# Side-chain replacements in a nanobody designed against a DUF4054 protein

The starting design was a 118-residue nanobody (VHH), modelled against a mostly helical face of a DUF4054 domain-containing protein from Enterobacterales.

Target sequence: MPKNQSLPAVSDFRREFPQFADPAKYPEAQIQFRLNLADELLTENVTGKKLFPYFAGLFVAHYMTLWAADSRAMLAGGPGGSTNGVQSSSPLTR

Starting design: QLQLVESGGGLVQAGGSLRLSCTASGSASAMGWFRQGPGKEREFVASIIVAVGITYYADSVKGRFTISRDNAKNTLYLQMNSLKSEDTAVYYCAAITFPPTLDFSIHWGKGTRVTVSS

Structure prediction before any mutation:
């Protein structure tokens, strides 16, 4: 069971952050892993119960974009897989 | 310590527009605007993931408010159009840090008051 009772489910996350709705692009397992990290690293004591789902969602969204950039680079292996200047104004990963 | 300075609040007629600004003294993983109306709890308005520029809006403000960020100035903006009396609130800038870069924390500005007269 989650430490934070208001932790959203994957379906709640996809509904609030529809950019992540496609399970082929953003697999459930990857979202769930980051929801579990949010439950470990964030706390309702800091956010309050009402806002916690939103901050947990932001955490997951942040790290899902980093995961997606890394995964695309790894899968492609070539110039098209690079995050440096390929799809956006700046590199996404750290 | 991360500091946030909001500006741009004021009195405006319904249907009018305002732009809020928030200048941050340090780095954040995400930034956002929250608001607290009279006798109400603080509620989410809009947010942005700093690294990628992805934005999120509360349903009540979608299509009327636009969040944006100037990375060079480390300044967050909220363009508020078609304002309604229900938008009357103190608007707070928030900067959110996520592990592992920094500990999880939420830094709040002091707020800027927006009053929408009918």
């Amino acid at each position: 069971m989650p430490k934070n009772q208001s932790l959203p489910a994957v379906s709640d996350f996809r509904r609030e952050f529809p950019q992540f709705a496609d399970p082929a692009k953003y697999p459930e397992a990857q979202i769930q892993f980051r929801l579990n990290l949010a439950d470990e690293l964030l706390t309702e004591n800091v956010t309050g119960k009402k806002l916690f789902p939103y901050f947990a969602g932001l955490f997951v969204a942040h790290y899902m974009t980093l995961w997606a950039a890394d995964s695309r680079a790894m899968l492609a292996g070539g110039p098209g897989g690079s995050t440096n200047g390929v799809q956006s104004s700046s590199p996404l990963t750290r | 310590q991360l500091q946030l300075v909001e500006s741009g609040g004021g009195l405006v007629q319904a249907g009018g527009s305002l732009r809020l600004s928030c200048t941050a003294s340090g780095s954040a993983s995400a930034m956002g605007w929250f608001r607290q109306g009279p006798g109400k709890e603080r509620e989410f308005v809009a947010s942005i993931i700093v690294a990628v520029g992805i934005t999120y809006y509360a349903d009540s403000v979608k299509g009327r408010f636009t969040i944006s960020r100037d990375n060079a100035k480390n300044t967050l903006y909220l363009q508020m159009n078609s304002l309604k009396s229900e938008d009357t609130a103190v608007y707070y800038c928030a900067a959110i840090t996520f592990p592992p870069t920094l500990d999880f924390s939420i830094h709040w500005g002091k707020g800027t008051r927006v009053t929408v007269s009918s």

Numbering runs sequentially along each chain and follows no antibody scheme. All structures and changes in binding described here were computed, and none was measured.

The interface was largely hydrophobic. In the binder's CDR3 loop, Phe98 lay against target Leu58, Phe59 and His62, while the backbone of Pro99 hydrogen-bonded to target Tyr63. Binder Phe34, Ile96, Ile106 and Trp108 surrounded target Phe55. Around CDR2, binder Ile49 met target His62, and binder Tyr56 rested on target Phe17 and Ala61. Each step was made on the best design so far, called the template.

## 1. p.Tyr56Lys

After p.Tyr56Lys, the binder showed a large predicted gain in affinity over the starting design. Lysine kept the contact with target Phe17, gave up Ala61 and added Tyr54. It also reached target Glu16, forming a salt bridge and a hydrogen bond to its backbone.

Lysine probably suited this spot because its hydrocarbon stem could lie along aromatic rings while its charged tip met the acid. Elsewhere, binder Phe104 shifted from target Val46 and Thr47 to Ala38 and Leu41, and binder Glu41 lost a salt bridge to target Lys50. This variant became the template.

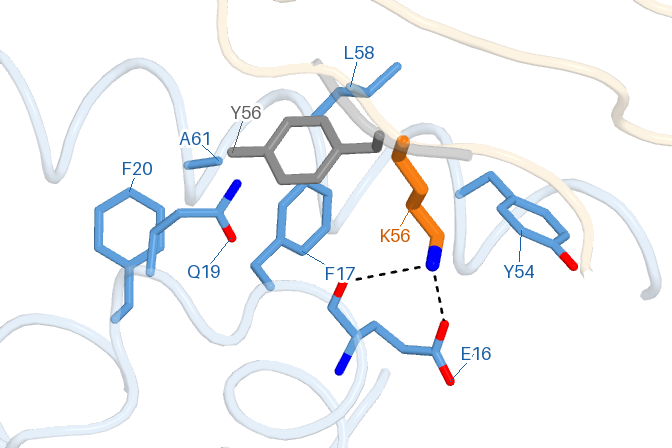
The p.Tyr56Lys site, with the old side chain gray, the new one orange, and target residues including Glu16, Phe17 and Tyr54 blue. The close-ups each come from a single predicted structure, whose polar contacts are dashed; the text goes by what most predictions agree on, which may be fewer bonds.

## 2. p.Ile49Leu and p.Pro99Ser

Together, p.Ile49Leu and p.Pro99Ser left the nanobody a weaker predicted binder. Binder Ile49 had touched target Leu58, Ala61 and His62, and leucine missed Leu58. Serine preserved the backbone hydrogen bond to target Tyr63 but lacked proline's contact with target Leu41.

Binder Lys56 also lost its hydrogen bond, and Phe104 came away from target Ala38 and Leu41. Either replacement could have loosened the fit, and neither was kept.

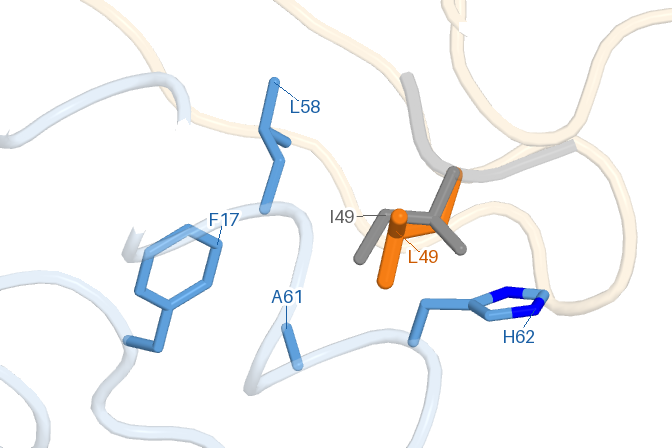
The p.Ile49Leu replacement beside target Phe17, Leu58, Ala61 and His62.

## 3. p.Phe104Met

Applied to this binder, p.Phe104Met was predicted to be highly detrimental to binding. The phenyl ring had spanned target Ala38, Leu41, Leu42 and Phe59, whereas methionine reached only Leu42 and Phe59. Both side chains are hydrophobic, so the likely problem was shape, with a thin, flexible chain covering less of the patch than a flat ring. The template kept Phe104.

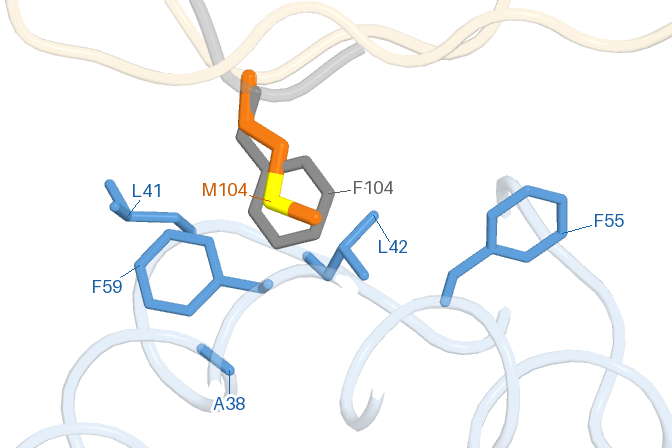
The p.Phe104Met replacement among target Ala38, Leu41, Leu42 and Phe59.

## 4. p.Pro99Thr and p.Phe104Tyr

The variant carrying p.Pro99Thr and p.Phe104Tyr was modelled as binding far less tightly than the template. Threonine held the backbone bond to target Tyr63 but lost Leu41. Tyrosine stayed on target Leu41 and Leu42 while losing Ala38 and Phe59.

Binder Leu102 picked up target Leu37, but binder Lys56 lost its hydrogen bond and Ile106 left target Leu42. Bringing hydroxyl groups to an oily surface may have been costly, though the blame could not be divided between them. The pair was dropped.

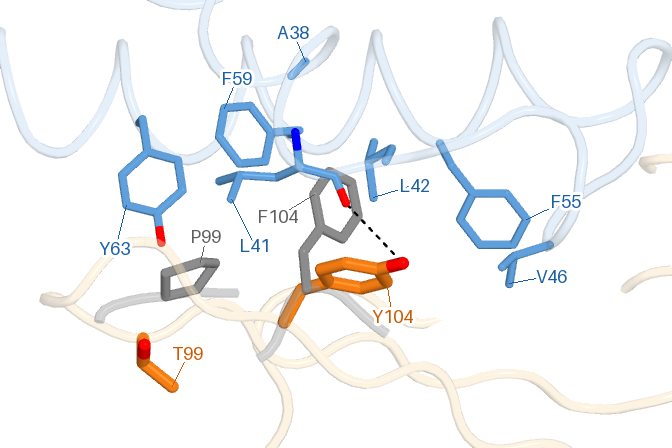
The p.Phe104Tyr and p.Pro99Thr replacements with target Ala38, Leu41, Leu42, Phe59 and Tyr63.

## 5. p.Phe98Leu

Applied to the template, p.Phe98Leu strongly disfavored predicted binding. Leucine retained target Phe59, His62 and Tyr63 but fell short of Leu58, which binder Ile96 now touched. Along the same loop, binder Pro99 lost target Leu41 and binder Phe104 lost target Ala38. This suggested that the larger ring both filled its own site and helped seat CDR3. Phe98 stayed.

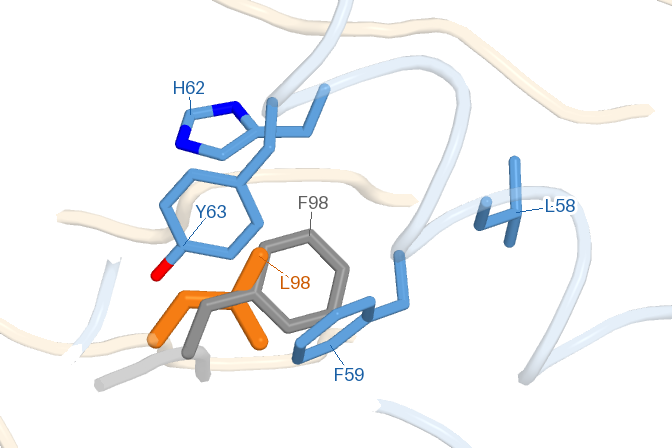
The p.Phe98Leu replacement against target Leu58, Phe59, His62 and Tyr63.

## 6. p.Lys56Tyr and p.Pro99Ser

By the prediction, p.Lys56Tyr with p.Pro99Ser rendered the nanobody much less potent at binding than the template. Tyrosine lay on target Phe17 and Gln19, giving up Tyr54 and every interaction with Glu16. Serine made no lasting contact, so the bond to target Tyr63 and the packing on Leu41 both went.

Binder Phe98 also slipped off target Leu58. Separate parts of the interface had thus lost contacts at once, and the template was unchanged.

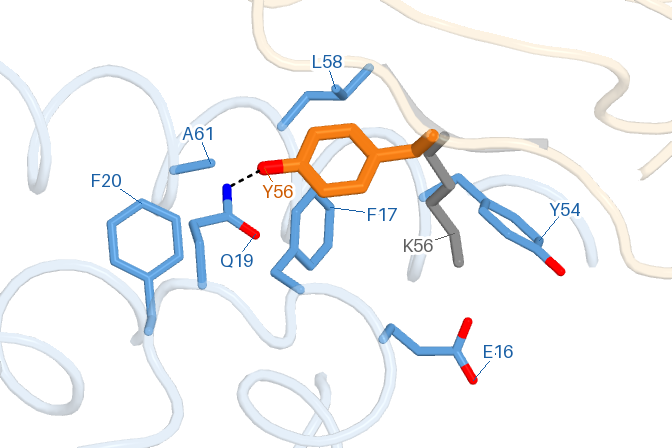
The p.Lys56Tyr replacement near target Glu16, Phe17, Gln19 and Tyr54.

## 7. p.Ile49Leu

After p.Ile49Leu alone, the binder showed a computed loss in affinity. As in step 2, leucine kept target Ala61 and His62 but missed Leu58. Farther away, binder Phe104 lost target Ala38, Leu41 and Phe59.

Leucine and isoleucine are the same size and differ in where they branch, so this site appeared sensitive to shape. The replacement was unfavorable even without a change at Pro99, and Ile49 was retained.

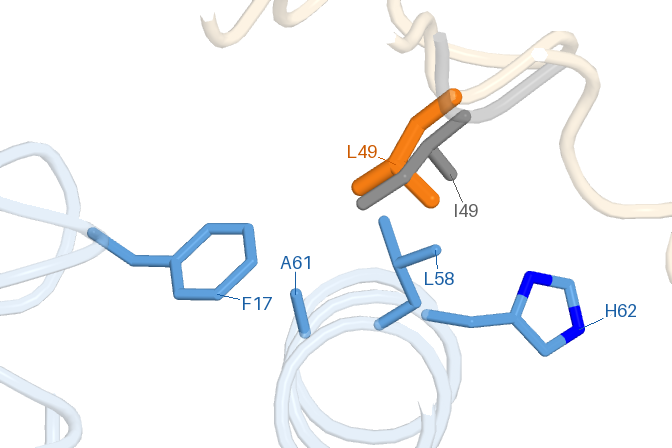
The p.Ile49Leu replacement facing target Leu58, Ala61 and His62.

## 8. p.Ala30Pro and p.Ile49Val

Combining p.Ala30Pro and p.Ile49Val left a much weaker binder in the model. Proline kept alanine's contact with target Leu58 and added His62, while the shorter valine held only target Ala61. In CDR3, Phe98 lost target Leu58, and Pro99 lost both target Leu41 and its bond to Tyr63.

Valine may have left a gap, or proline may have strained CDR1, but this step could not separate the two. Neither was carried forward.

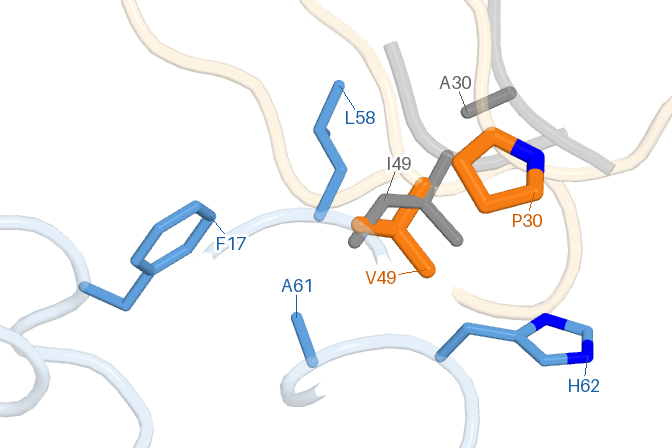
The p.Ile49Val and p.Ala30Pro replacements around target Leu58, Ala61 and His62.

## 9. p.Phe104Tyr

On its own, p.Phe104Tyr was predicted to be detrimental to binding. Tyrosine retained target Leu41, Leu42 and Phe59, and it added both packing and a backbone hydrogen bond at target Phe55. It lost target Ala38, however.

A hydroxyl must shed water to enter an interface, and the new bond plausibly failed to repay that cost and the altered fit. Phenylalanine remained in the template.

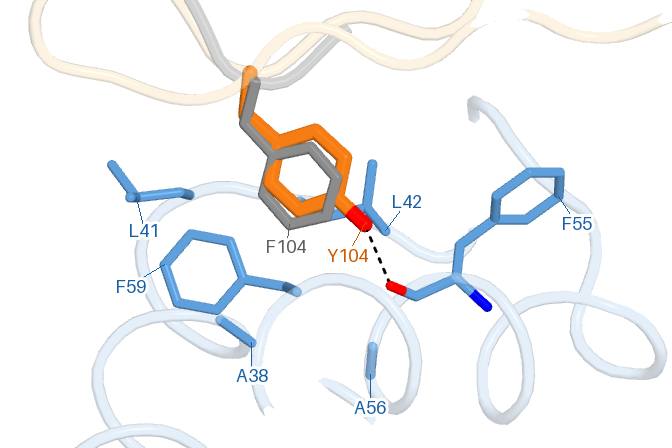
The p.Phe104Tyr replacement with target Ala38, Leu41, Leu42, Phe55 and Phe59.

## 10. p.Pro99Ile and p.Phe104Leu

The variant with p.Pro99Ile and p.Phe104Leu was expected to bind less tightly than the template. Isoleucine found no stable partner, forfeiting proline's contacts with target Leu41 and Tyr63. Leucine covered target Leu41, Leu42 and Phe59 but not Ala38.

Keeping both positions hydrophobic was apparently insufficient. Proline's backbone restraint, phenylalanine's reach or both may have been missed, and the pair was discarded.

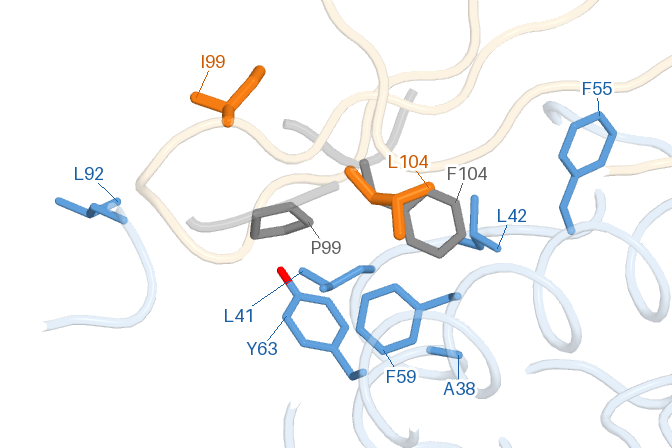
The p.Phe104Leu and p.Pro99Ile replacements near target Ala38, Leu41, Leu42, Phe59 and Tyr63.

## 11. p.Phe104Val

Made on the template, p.Phe104Val disfavored computed binding. Valine touched target Leu41, Leu42 and Phe59 but, like the other substitutes here, missed Ala38. Binder Pro99 also lost target Leu41, and binder Ile106 lost target Leu42.

The penalty was smaller than with methionine, which had itself missed Leu41, so coverage of the patch seemed to matter more than size alone. The template stood.

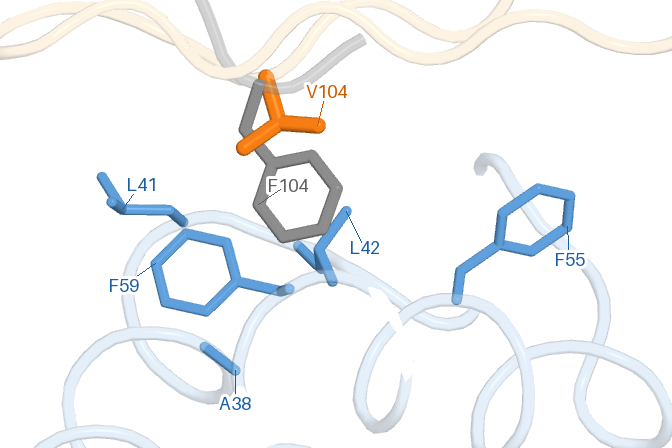
The p.Phe104Val replacement beside target Ala38, Leu41, Leu42 and Phe59.

## 12. p.Ile106His

In the model, p.Ile106His rendered the nanobody far less potent at binding than the template. Isoleucine had rested on target Leu42 and Phe55. Histidine could not be placed with confidence, so there were no new contacts to explain the result. A polar ring may suit those hydrophobic neighbors poorly, but that remained conjecture. Ile106 was kept.

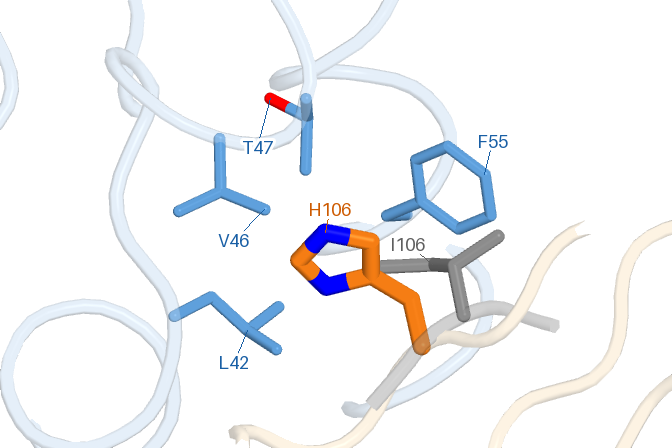
The p.Ile106His replacement with target Leu42, Val46, Thr47 and Phe55.

## 13. p.Ile54Leu and p.Lys56Tyr

After p.Ile54Leu and p.Lys56Tyr, predicted affinity fell below the template's. Binder Ile54 had sat against target Phe20, whereas leucine only grazed target Gln19 and Thr65. Tyrosine again settled on target Phe17 and Gln19, without the salt bridge or hydrogen bond to Glu16. Both replacements gave up contacts along the same stretch of the target, so either could have contributed. Neither was adopted.

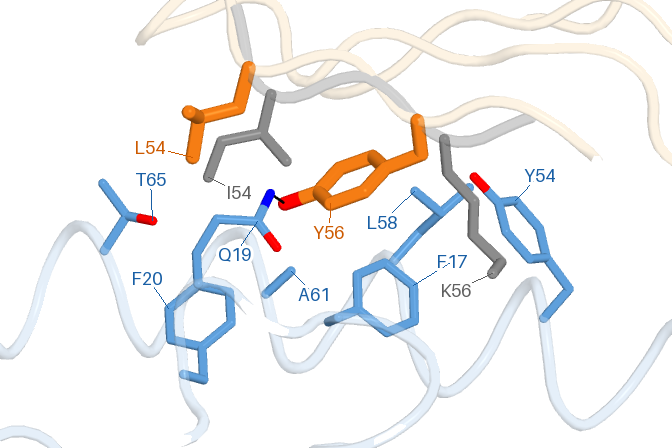
The p.Lys56Tyr and p.Ile54Leu replacements near target Phe17, Gln19, Phe20 and Thr65.

## 14. p.Lys56Thr

The p.Lys56Thr replacement left the nanobody a weaker predicted binder. Short and uncharged, threonine kept only target Phe17 and lost Glu16 and Tyr54. Binder Phe104 also moved from target Ala38, Leu41 and Phe59 to Thr47, recalling the starting arrangement. The lysine's link to Glu16 may therefore have influenced how the whole binder sat. Lys56 stayed.

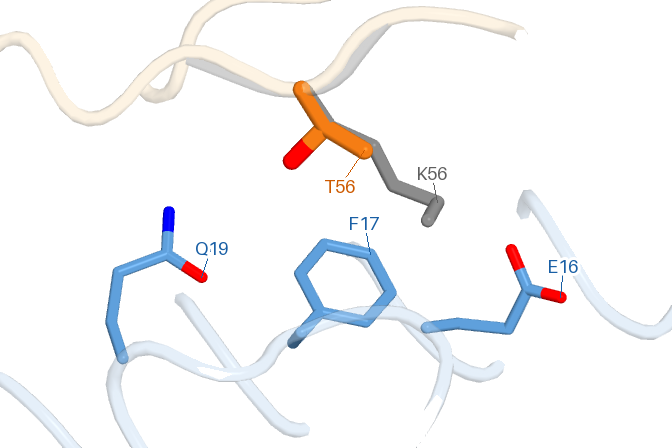
The p.Lys56Thr replacement, with the old binder laid onto the new pose, beside target Glu16, Phe17 and Gln19.

## 15. p.Ala51Ile and p.Ile54Phe

Applied together, p.Ala51Ile and p.Ile54Phe were predicted to benefit binding. Binder Ala51 had made no consistent contact, but isoleucine reached target His62, Thr65 and Leu66. At binder position 54, phenylalanine kept target Phe20 and added Gln19. Binder Pro99 lost target Leu41 but held its bond to Tyr63.

The larger side chains probably helped by burying more surface, although neither was tested alone. Both were carried into the new template.

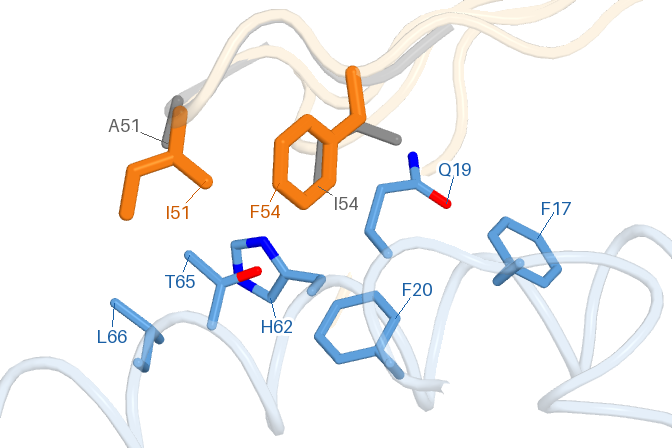
The p.Ile54Phe and p.Ala51Ile replacements with target Gln19, Phe20, His62, Thr65 and Leu66.

## 16. p.Lys56Tyr

The p.Lys56Tyr variant was computed to bind far less tightly than the new template. Tyrosine touched target Phe17, Gln19 and Leu58 but surrendered Tyr54 and both polar links to Glu16. Binder Ala30, Arg42 and Phe104 also lost target Leu58, Leu51 and Ala38, respectively.

Unlike steps 6 and 13, this step isolated the reversal, supporting the inference that aromatic packing could not stand in for the charge pair. Lysine was retained.

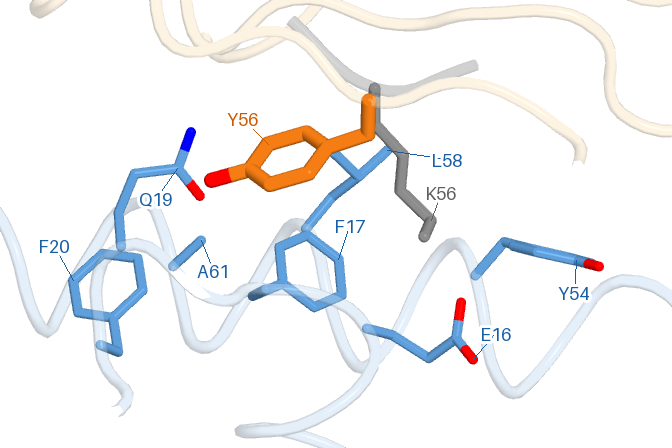
The p.Lys56Tyr replacement among target Glu16, Phe17, Gln19, Tyr54 and Leu58.

## The best design and what this target favors

The best design came from step 15 and carried p.Ala51Ile, p.Ile54Phe and p.Tyr56Lys. Its predicted binding was far better than the starting design's, with moderate confidence in the modelled interface.

Final design: QLQLVESGGGLVQAGGSLRLSCTASGSASAMGWFRQGPGKEREFVASIIVIVGFTKYADSVKGRFTISRDNAKNTLYLQMNSLKSEDTAVYYCAAITFPPTLDFSIHWGKGTRVTVSS

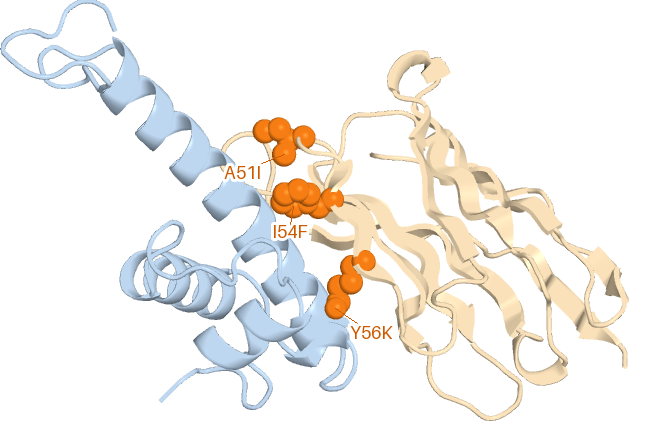
The whole final complex, with the target pale blue, the binder pale orange and the side chains that differ from the start as orange spheres.

The predictions favored a closely fitted hydrophobic interface with a well-placed positive charge. At binder position 56 that meant lysine, long enough to lie along target Phe17 and Tyr54 and pair with Glu16. Nearby, they favored binder Ile51 and Phe54 as a pair, covering target His62, Thr65 and Leu66 on a helix and Gln19 and Phe20 on a loop.

In the core, they preferred binder Ile49 and the aromatic Phe98, both reaching target Leu58 and His62. Binder position 104 did best with a plain phenyl ring spanning target Ala38, Leu41, Leu42 and Phe59, and position 106 with isoleucine against target Leu42 and Phe55. Binder Pro99, with its backbone bond to target Tyr63, looked worth keeping, though it was only ever replaced alongside another residue.

The changes to avoid, on these predictions, were tyrosine or threonine at binder position 56, different branching at 49, nonaromatic side chains at 98 or 104, and polar groups at 104 or 106, even where one offered a new hydrogen bond.